The target is a MoaD/ThiS family protein from the Asgard group: MAQVLVKFFATIREVTGVKSIELEVGNIRELLKLLVQTYGNKFKDTVLDNDTGELKQFFSCMINGKRIELLEGYDTVLKDNDAVALFPPVGGG

The starting antibody Fv, numbered sequentially along its heavy (H:) and light (L:) chains, is: VH: QVQLQQSGPRLVRPSQTLSLTCAISGDSVSSSNVAWSWIRQSPSRGLEWLGRTYYLSRWHNDYAVSVKSRITVNPDTSRNQFTLQLNSVTPEDTALYYCARGVGRITSSRFDYWGQGTLVTVSS VL: QSALTQPASVSGSPGQSITISCTGTSSVIGYILGLTWYQQHPDKAPKVLLYYIIRRASGVSSRFSGSKSGNTASLTISGLQAEDQADYHCSSAAGEYTWVFGGGTKLTVL

A model of the two together, with the target as the first chain:
Amino acid sequence: MAQVLVKFFATIREVTGVKSIELEVGNIRELLKLLVQTYGNKFKDTVLDNDTGELKQFFSCMINGKRIELLEGYDTVLKDNDAVALFPPVGGG
Amino acid sequence: QVQLQQSGPRLVRPSQTLSLTCAISGDSVSSSNVAWSWIRQSPSRGLEWLGRTYYLSRWHNDYAVSVKSRITVNPDTSRNQFTLQLNSVTPEDTALYYCARGVGRITSSRFDYWGQGTLVTVSS
Amino acid sequence: QSALTQPASVSGSPGQSITISCTGTSSVIGYILGLTWYQQHPDKAPKVLLYYIIRRASGVSSRFSGSKSGNTASLTISGLQAEDQADYHCSSAAGEYTWVFGGGTKLTVL
């Protein structure tokens, strides 16, 4: 478990209603589960692939400015003071 | 096991300064993943967060708007404690005062350890 | 008037389930992820029951559960026991550096 700052951008921020929130979680998979439990189907349907529970195509997640695909993906272990950013698609509609 | 032990006077006259101390054991006042808060409780207003201090590269403070002009919360690293000073008190400041540890620094999720409480009466 | 609204009192009989609601205004809705429930017995400090709406604090019985629908979080106590008679408070951030509490709910076990 680590204390991380989660930042929400663009349409994701509109769904959550806040630009950032501090959370206690161990990895990205747990983070996404907690966000669904909190923000409900609005977050789930906007941000996640319903079959996998992972980000929809062209949504991205960065840890300290580095995309999770360049790390251990959704199972990347979070450390205290990590900054996690969630972005919607650029120009994708 | 984290424990918070409060001390300070229980009777304060109007216009004076209310001063309370919270001694910490089992944790450090300078721990970077927590914040140290004062919260009070009264029948008319319920639980009310007043302010906090925390260490992140340096000391920071945040205060509730309702008391911001009158409140100071200070750490004391040598004694591992933090204090509340509330200036110019009135009878409306009569309350049960708690110190508490908040988990997180920006959007603290919960106050997981509380002092025993100090009932402070403001009366002439 | 708190930005978090709770009923003043609820009651139940031993063995029953009860639910206490906590409804947020617009100022706290986006921070409701950090919603925390506290139990407070007479002459004692509040104790964390649930945080992040549903996550139980260490040592808290599974009889305590949380849920959320829209802007309303709920605390459910199943298998009600005499020692559950207490005040219950919800709290949330109301900004990055500001916190609020609900007005509190007195639970009576009959």
């Amino acid at each position: 478990m680590a204390q991380v700052l989660v930042k929400f951008f663009a349409t994701i921020r509109e769904v959550t209603g806040v630009k950032s929130i501090e959370l206690e979680v161990g990895n990205i998979r747990e983070l996404l589960k907690l966000l669904v439990q909190t923000y409900g189907n609005k977050f789930k349907d906007t941000v996640l692939d319903n079959d996998t529970g992972e980000l929809k195509q062209f949504f991205s997640c960065m840890i300290n400015g580095k995309r999770i695909e360049l790390l251990e993906g959704y199972d990347t272990v979070l450390k205290d003071n990590d900054a996690v950013a969630l972005f919607p698609p650029v120009g994708g509609g | 096991q984290v424990q918070l032990q409060q001390s300070g006077p229980r009777l304060v006259r109007p216009s004076q300064t209310l001063s309370l101390t919270c001694a910490i054991s089992g944790d450090s006042v300078s721990s970077s993943n927590v914040a140290w808060s004062w919260i009070r409780q009264s029948p008319s207003r319920g639980l009310e967060w007043l302010g906090r201090t925390y260490y992140l590269s340096r000391w920071h403070n945040d205060y509730a708007v309702s008391v911001k002009s009158r409140i100071t919360v200070n750490p004391d690293t040598s004694r591992n404690q933090f204090t509340l000073q509330l200036n110019s008190v009135t009878p409306e400041d009569t309350a049960l005062y708690y110190c508490a540890r908040g988990v997180g620094r920006i959007t603290s999720s919960r106050f997981d350890y509380w002092g025993q409480g100090t009932l402070v009466t403001v009366s002439s | 008037q708190s930005a978090l609204t709770q009923p003043a009192s609820v009651s139940g009989s031993p063995g029953q389930s009860i639910t206490i609601s906590c409804t947020g205004t617009s100022s706290v809705i986006g921070y409701i992820l950090g919603l925390t429930w506290y139990q407070q017995h007479p002459d004692k400090a509040p104790k964390v029951l649930l945080y992040y709406i549903i996550r139980r604090a260490s040592g808290v019985s599974s009889r305590f559960s949380g849920s959320k629908s829209g802007n309303t979080a709920s605390l459910t106590i199943s298998g009600l026991q005499a020692e559950d008679q207490a005040d219950y408070h919800c709290s949330s951030a109301a900004g990055e550096y500001t916190w609020v509490f609900g007005g509190g709910t007195k639970l009576t076990v009959l």

All structures and binding changes described here are computed predictions, not measurements.

The predicted result for H:N33D+L:Y52F is a setback. One change puts a negative charge in CDR-H1, and the other removes a hydroxyl from CDR-L2. Neither this design nor the starting one can be placed on the target with confidence, so no contact explains the decline. The starting design is retained.

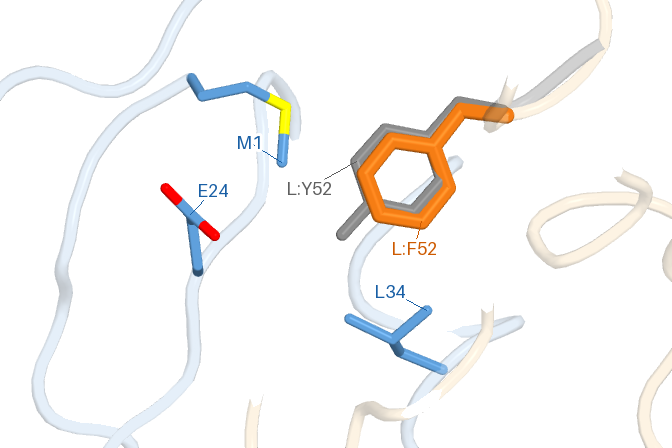
L:Y52F near target M1, E24 and L34, with the old binder laid onto the new pose, the old side chain gray, the new one orange and target residues blue. The close-ups each come from a single predicted structure, whose polar contacts are dashed; some don't hold up in repeat predictions, and the text doesn't count them.

After L:I53F+L:E96I, the modelled interface is plausibly less stable than that of the starting design. CDR-L2 gains an aromatic ring, while CDR-L3 trades a carboxylate for a hydrocarbon side chain. The binding geometry is uncertain both before and after, and the loss cannot be assigned to either change. Both are dropped.

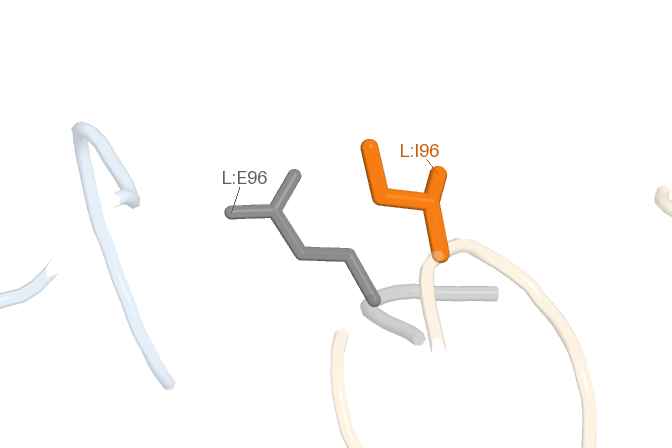
L:E96I, with the old binder laid onto the new pose and no target residue near enough to be drawn.

With L:L33N present, the binder's hold on the target is expected to stay about the same. A polar amide replaces a hydrophobic side chain in CDR-L1, but the antibody still has no well-defined position, so the result says little about what this site prefers. The starting sequence remains the best design so far.

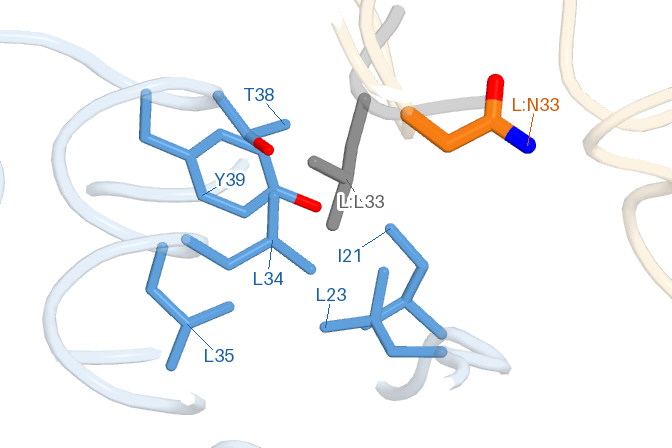
L:L33N beside target I21, L23, L34, L35, T38 and Y39.

The L:G34L variant is predicted to bind far more tightly than the best design so far. Glycine offers no side chain at this CDR-L1 position, whereas leucine rests against I21 in a strand of the target, and the complex now has a defined arrangement. The likely reason is that leucine buries nonpolar surface against the isoleucine, perhaps while also making the loop less flexible. The change is carried forward.

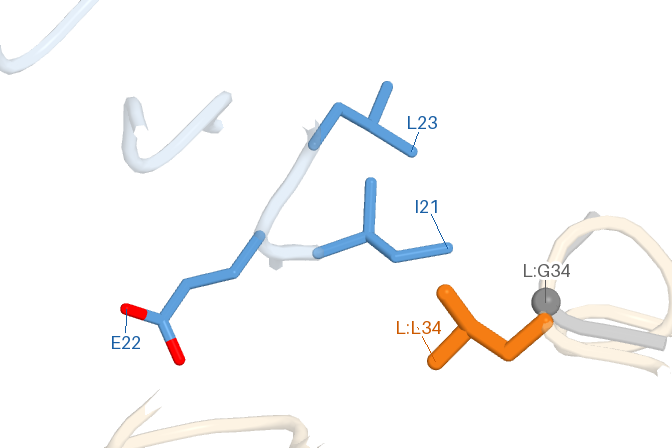
L:G34L next to target I21, E22 and L23.

In summary, H:I106V is computed to be a neutral change. In CDR-H3, both isoleucine and valine lie against target L5 and E22, and both form a hydrogen bond to target E22 through their backbone. Valine keeps the branched, nonpolar shape with one carbon fewer, and that carbon appears to add little. Isoleucine stays.

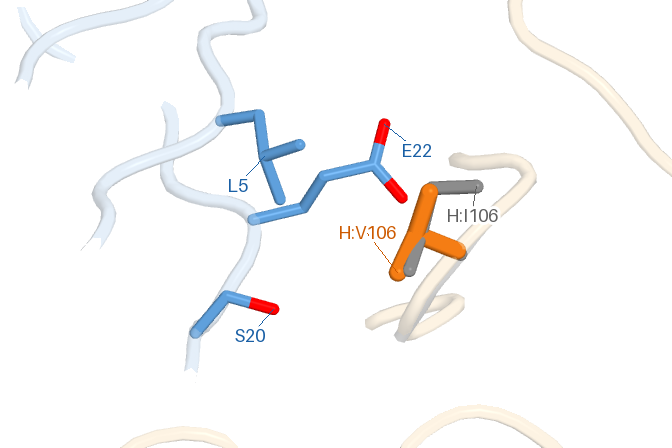
H:I106V with target L5, S20 and E22.

The predicted interface after H:N33Y is plausibly as stable as before. Asparagine in CDR-H1 sits against target Q3, while the larger tyrosine instead meets D80 and N81 in a target loop. One contact patch seems to be exchanged for another of similar worth, and the change is not adopted.

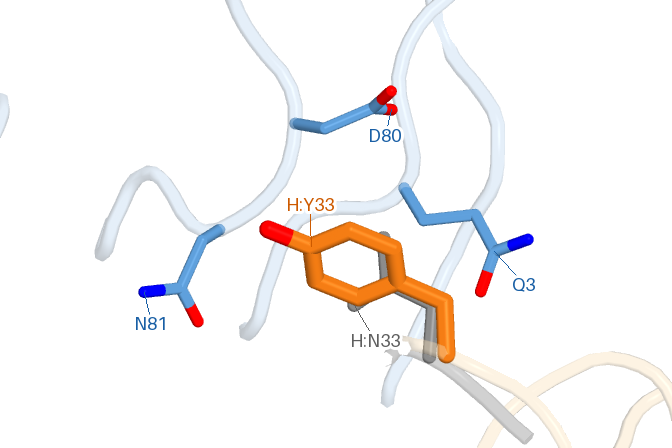
H:N33Y among target Q3, D80 and N81.

Provided L:I32M+L:L33I is present, the binder's hold is predicted to tighten. L:M32 only grazes target T38, as its predecessor does. L:I33 occupies the same largely nonpolar patch as the leucine, formed by target I21 and L23 on a strand and target L34 and T38 on a helix.

The new packing appears elsewhere: H:T107 meets target E22, L:Y52 meets target L34, and L:I53 meets target T38. Isoleucine branches closer to the backbone than leucine and may seat the loops differently, although its effect cannot be separated from that of the methionine. Both changes are kept.

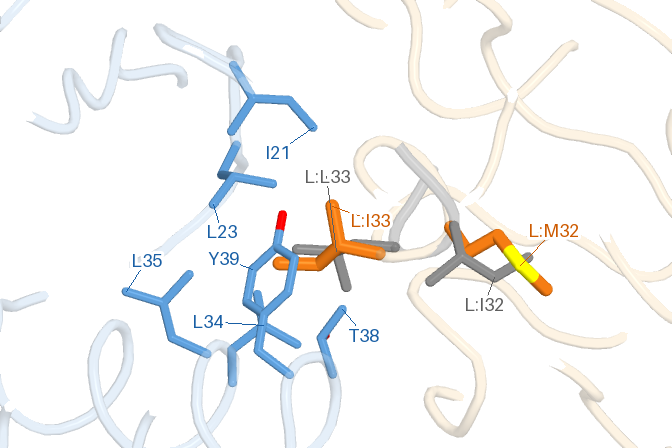
L:I32M+L:L33I facing target I21, L23, L34, L35, T38 and Y39.

The complex with the L:G30L variant is modelled as about as tight as that of the best design so far. The glycine backbone forms a hydrogen bond to target Y39, which gives way to packing between the leucine and target G17. Elsewhere, H:T107, L:Y31 and L:I53 lose their packing against target E22, I21 and T38, respectively. The new contact may offset these losses, but it brings no net gain, and glycine remains.

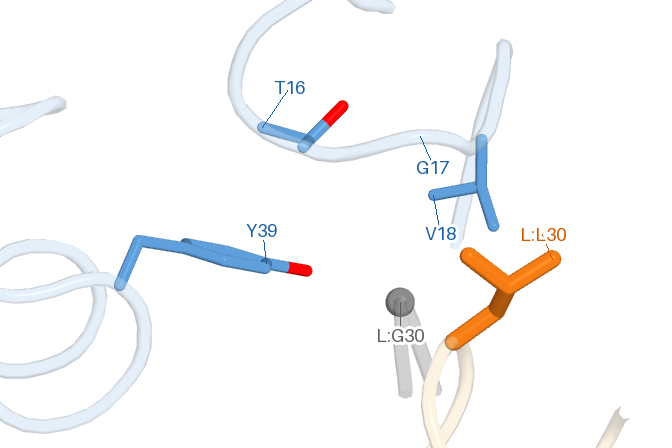
L:G30L near target T16, G17, V18 and Y39.

For L:I33L+L:R55Y, the prediction amounts to a setback. The restored leucine touches the same target residues as isoleucine. In CDR-L2, arginine's hydrogen bond to the backbone of target E24 disappears, and the tyrosine merely brushes target L34. L:I53 also loses contact with target T38. A rigid ring probably cannot reach the backbone as the long, flexible arginine does, though the return to leucine may share in the cost. Neither change is kept.

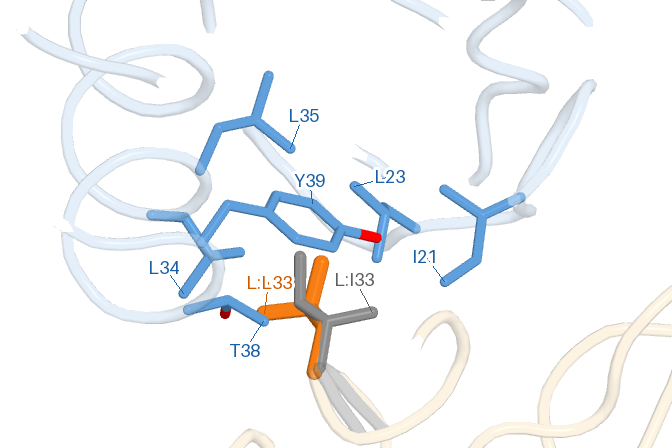
L:I33L against target I21, L23, L34, L35, T38 and Y39.

After H:R105T+L:I53Y, the computed interface is plausibly much less stable. H:R105 forms hydrogen bonds to target N81 and, through its backbone, to target E22. The short threonine makes neither and only skims target E22. L:Y53 replaces packing against target T38 with a hydrogen bond to the backbone of target Q37.

The disturbance spreads, as H:N33 loses its contacts with target Q3 and D80, and L:Y52 parts from target L34. Arginine may help hold the heavy chain against the target loop, but the paired changes leave that unproven. The design is discarded.

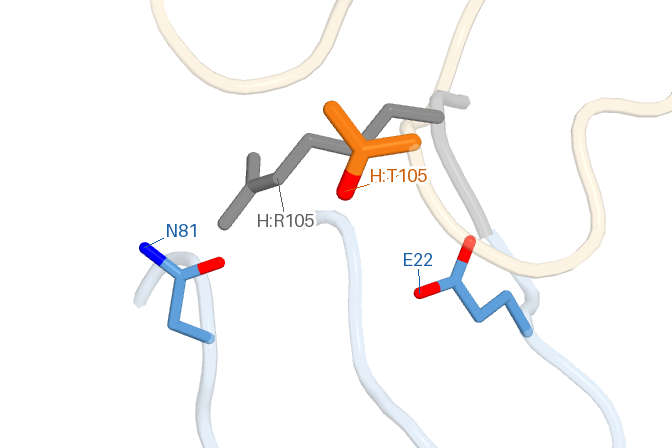
H:R105T with target E22 and N81.

With L:I33W+L:Y52H in place, the binder's hold is expected to loosen sharply. In the best design so far, L:I33 fills the patch between strand and helix, while L:Y52 covers target L23, E24 and L34 and forms a hydrogen bond to the backbone of target E24. The variant can no longer be positioned reliably. Tryptophan may be too bulky, histidine may be too small and polar, or both may contribute. Isoleucine and tyrosine are retained.

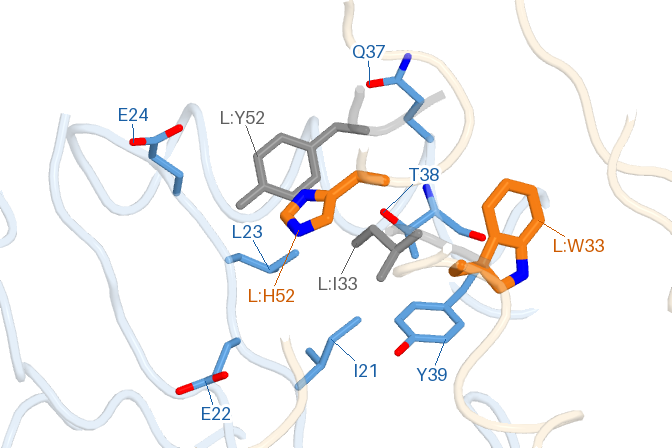
L:I33W+L:Y52H with target I21, E22, L23, E24, Q37, T38 and Y39.

The L:Y51T variant is predicted to bind about as tightly as the best design so far. This framework tyrosine has only a glancing contact with target E24, and threonine has no consistent contact at all. Neighboring L:Y52 gains a hydrogen bond to target E24 but loses its packing against target L23. L:R55 gives up its bond to the backbone of target E24, and H:T107 its packing against target E22. The interface appears to absorb this rearrangement without benefit, and the change is set aside.

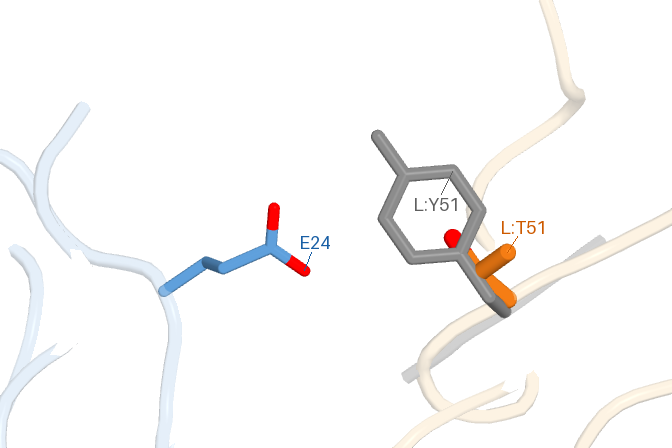
L:Y51T beside target E24.

Overall, H:T107R is a predicted setback. Threonine rests against target E22 and shares hydrogen bonds with it that involve the backbone of each residue. Arginine keeps the bond from its own backbone, but otherwise turns to the backbone of target S20 and to packing against target I21. Meanwhile L:Y31 loses its contact with target I21, and H:N33 loses those with target Q3 and D80. The long side chain seems to displace useful contacts in making its own, so the compact threonine stays.

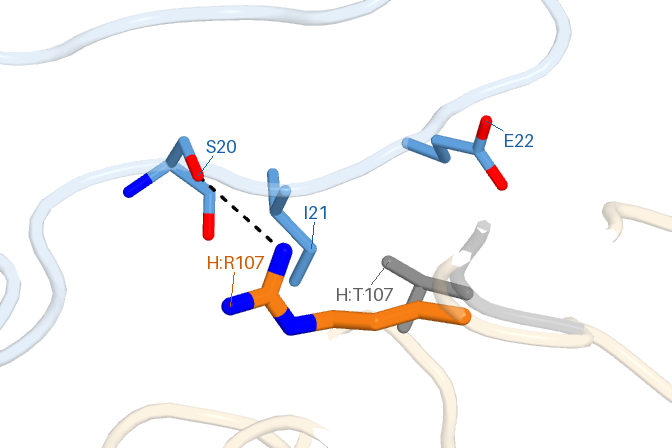
H:T107R along target S20, I21 and E22.

The modelled interface after H:R105N+L:I33V is plausibly far less stable. Asparagine preserves the backbone hydrogen bond to target E22 but lacks arginine's bond to target N81. Valine touches the same target residues as isoleucine, although with less volume to fill the space between them. Shorter reach in CDR-H3 and looser packing in CDR-L1 could both matter, but the contacts alone do not account for so large a decline. Both changes are rejected.

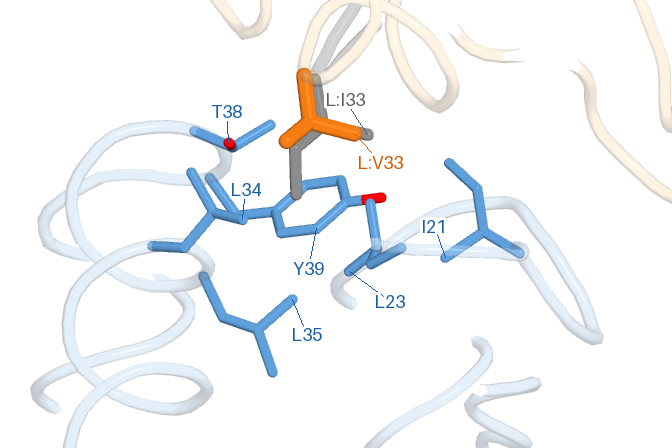
L:I33V amid target I21, L23, L34, L35, T38 and Y39.

Provided H:N33L+H:S108P is present, the binder's hold is computed to tighten. H:N33 lies against target Q3 and forms a hydrogen bond to target D80. Leucine packs against both and adds a hydrogen bond from its backbone to target Q3. Proline lightly touches target E22, where serine has no lasting contact. L:Y52 gains a hydrogen bond to target E24, while H:T107 and L:I53 lose packing against target E22 and T38, respectively.

Leucine may fit this edge of the site more closely, and proline may stiffen CDR-H3 in its bound shape, but neither effect is isolated. Both changes are carried forward.

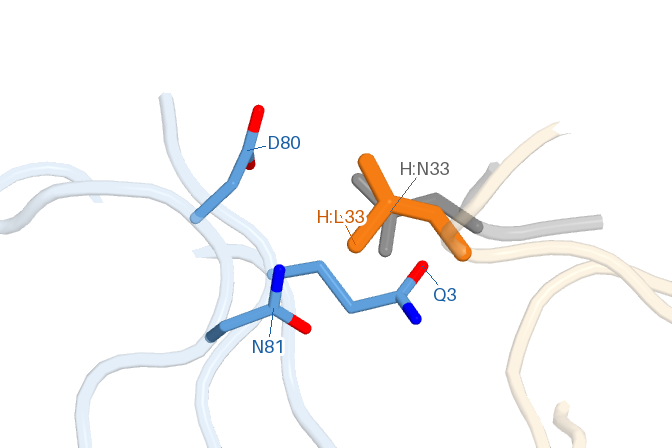
H:N33L with target Q3, D80 and N81.

The L:I33L+L:Y52K variant is predicted to bind far less tightly than the best design so far. Lysine lies against target E24 and forms a salt bridge with it, but gives up the tyrosine's hydrogen bonds and its packing against target L23 and L34. L:L33 also lacks the isoleucine's contact with target I21. A charge pair must compete with water, and here it apparently fails to repay the lost nonpolar contact. Neither change is adopted.

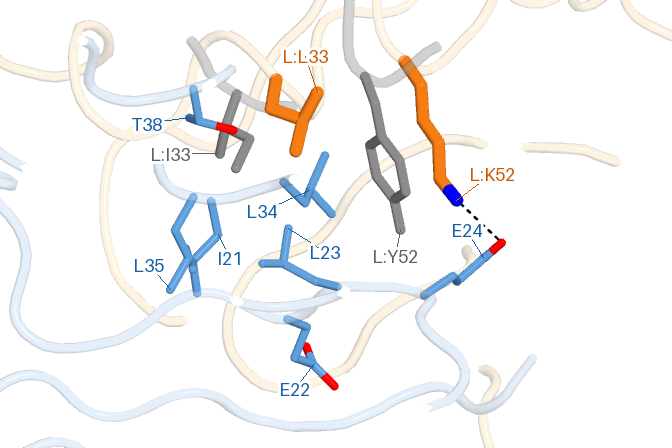
L:I33L+L:Y52K with target I21, E22, L23, E24, L34, L35 and T38.

The best design overall carries H:N33L+H:S108P+L:I32M+L:L33I+L:G34L. It is predicted to bind far better than the starting antibody, with moderate confidence in the modelled interface. Its sequence is: VH: QVQLQQSGPRLVRPSQTLSLTCAISGDSVSSSLVAWSWIRQSPSRGLEWLGRTYYLSRWHNDYAVSVKSRITVNPDTSRNQFTLQLNSVTPEDTALYYCARGVGRITPSRFDYWGQGTLVTVSS VL: QSALTQPASVSGSPGQSITISCTGTSSVIGYMILLTWYQQHPDKAPKVLLYYIIRRASGVSSRFSGSKSGNTASLTISGLQAEDQADYHCSSAAGEYTWVFGGGTKLTVL

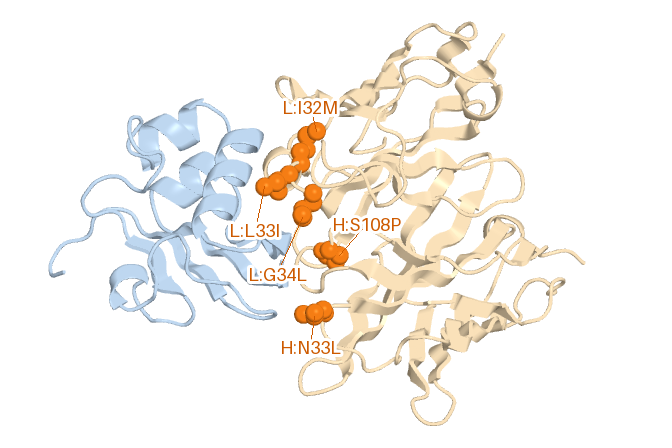
The whole final complex, with the target pale blue, the binder pale orange and the side chains that differ from the start as orange spheres.

The predictions favor a binder that combines nonpolar packing around target I21, L23, L34 and T38 with hydrogen bonds along the target strand from S20 to E24. The clearest preference is for leucine over glycine at L:34, against target I21, the only gain traced to a single change. Beside it, a medium-sized, branched hydrophobic residue suits L:33, with isoleucine favored on the evidence of paired changes. L:Y31 covers target V18 and I21, and L:Y52 supplies both an aromatic surface and hydrogen bonds to target E24.

On the polar side, the favored arrangement has H:R105, H:I106 and H:T107 bonding to target E22 through their backbones. It pairs a long hydrogen bond donor at H:105, reaching target N81, with isoleucine or valine at H:106 and a compact threonine at H:107. Target E24 receives a salt bridge from H:R110 and a bond to its backbone from L:R55, while L:E96 bonds to target S20. Leucine at H:33, against target Q3 and D80, is favored together with proline at H:108.

The predictions argue against arginine at H:107 and, from paired changes only, against shortening H:R105, replacing L:Y52 or L:R55, or placing tryptophan or valine at L:33. They also give no assurance that a new hydrogen bond or salt bridge helps when it comes at the expense of established packing.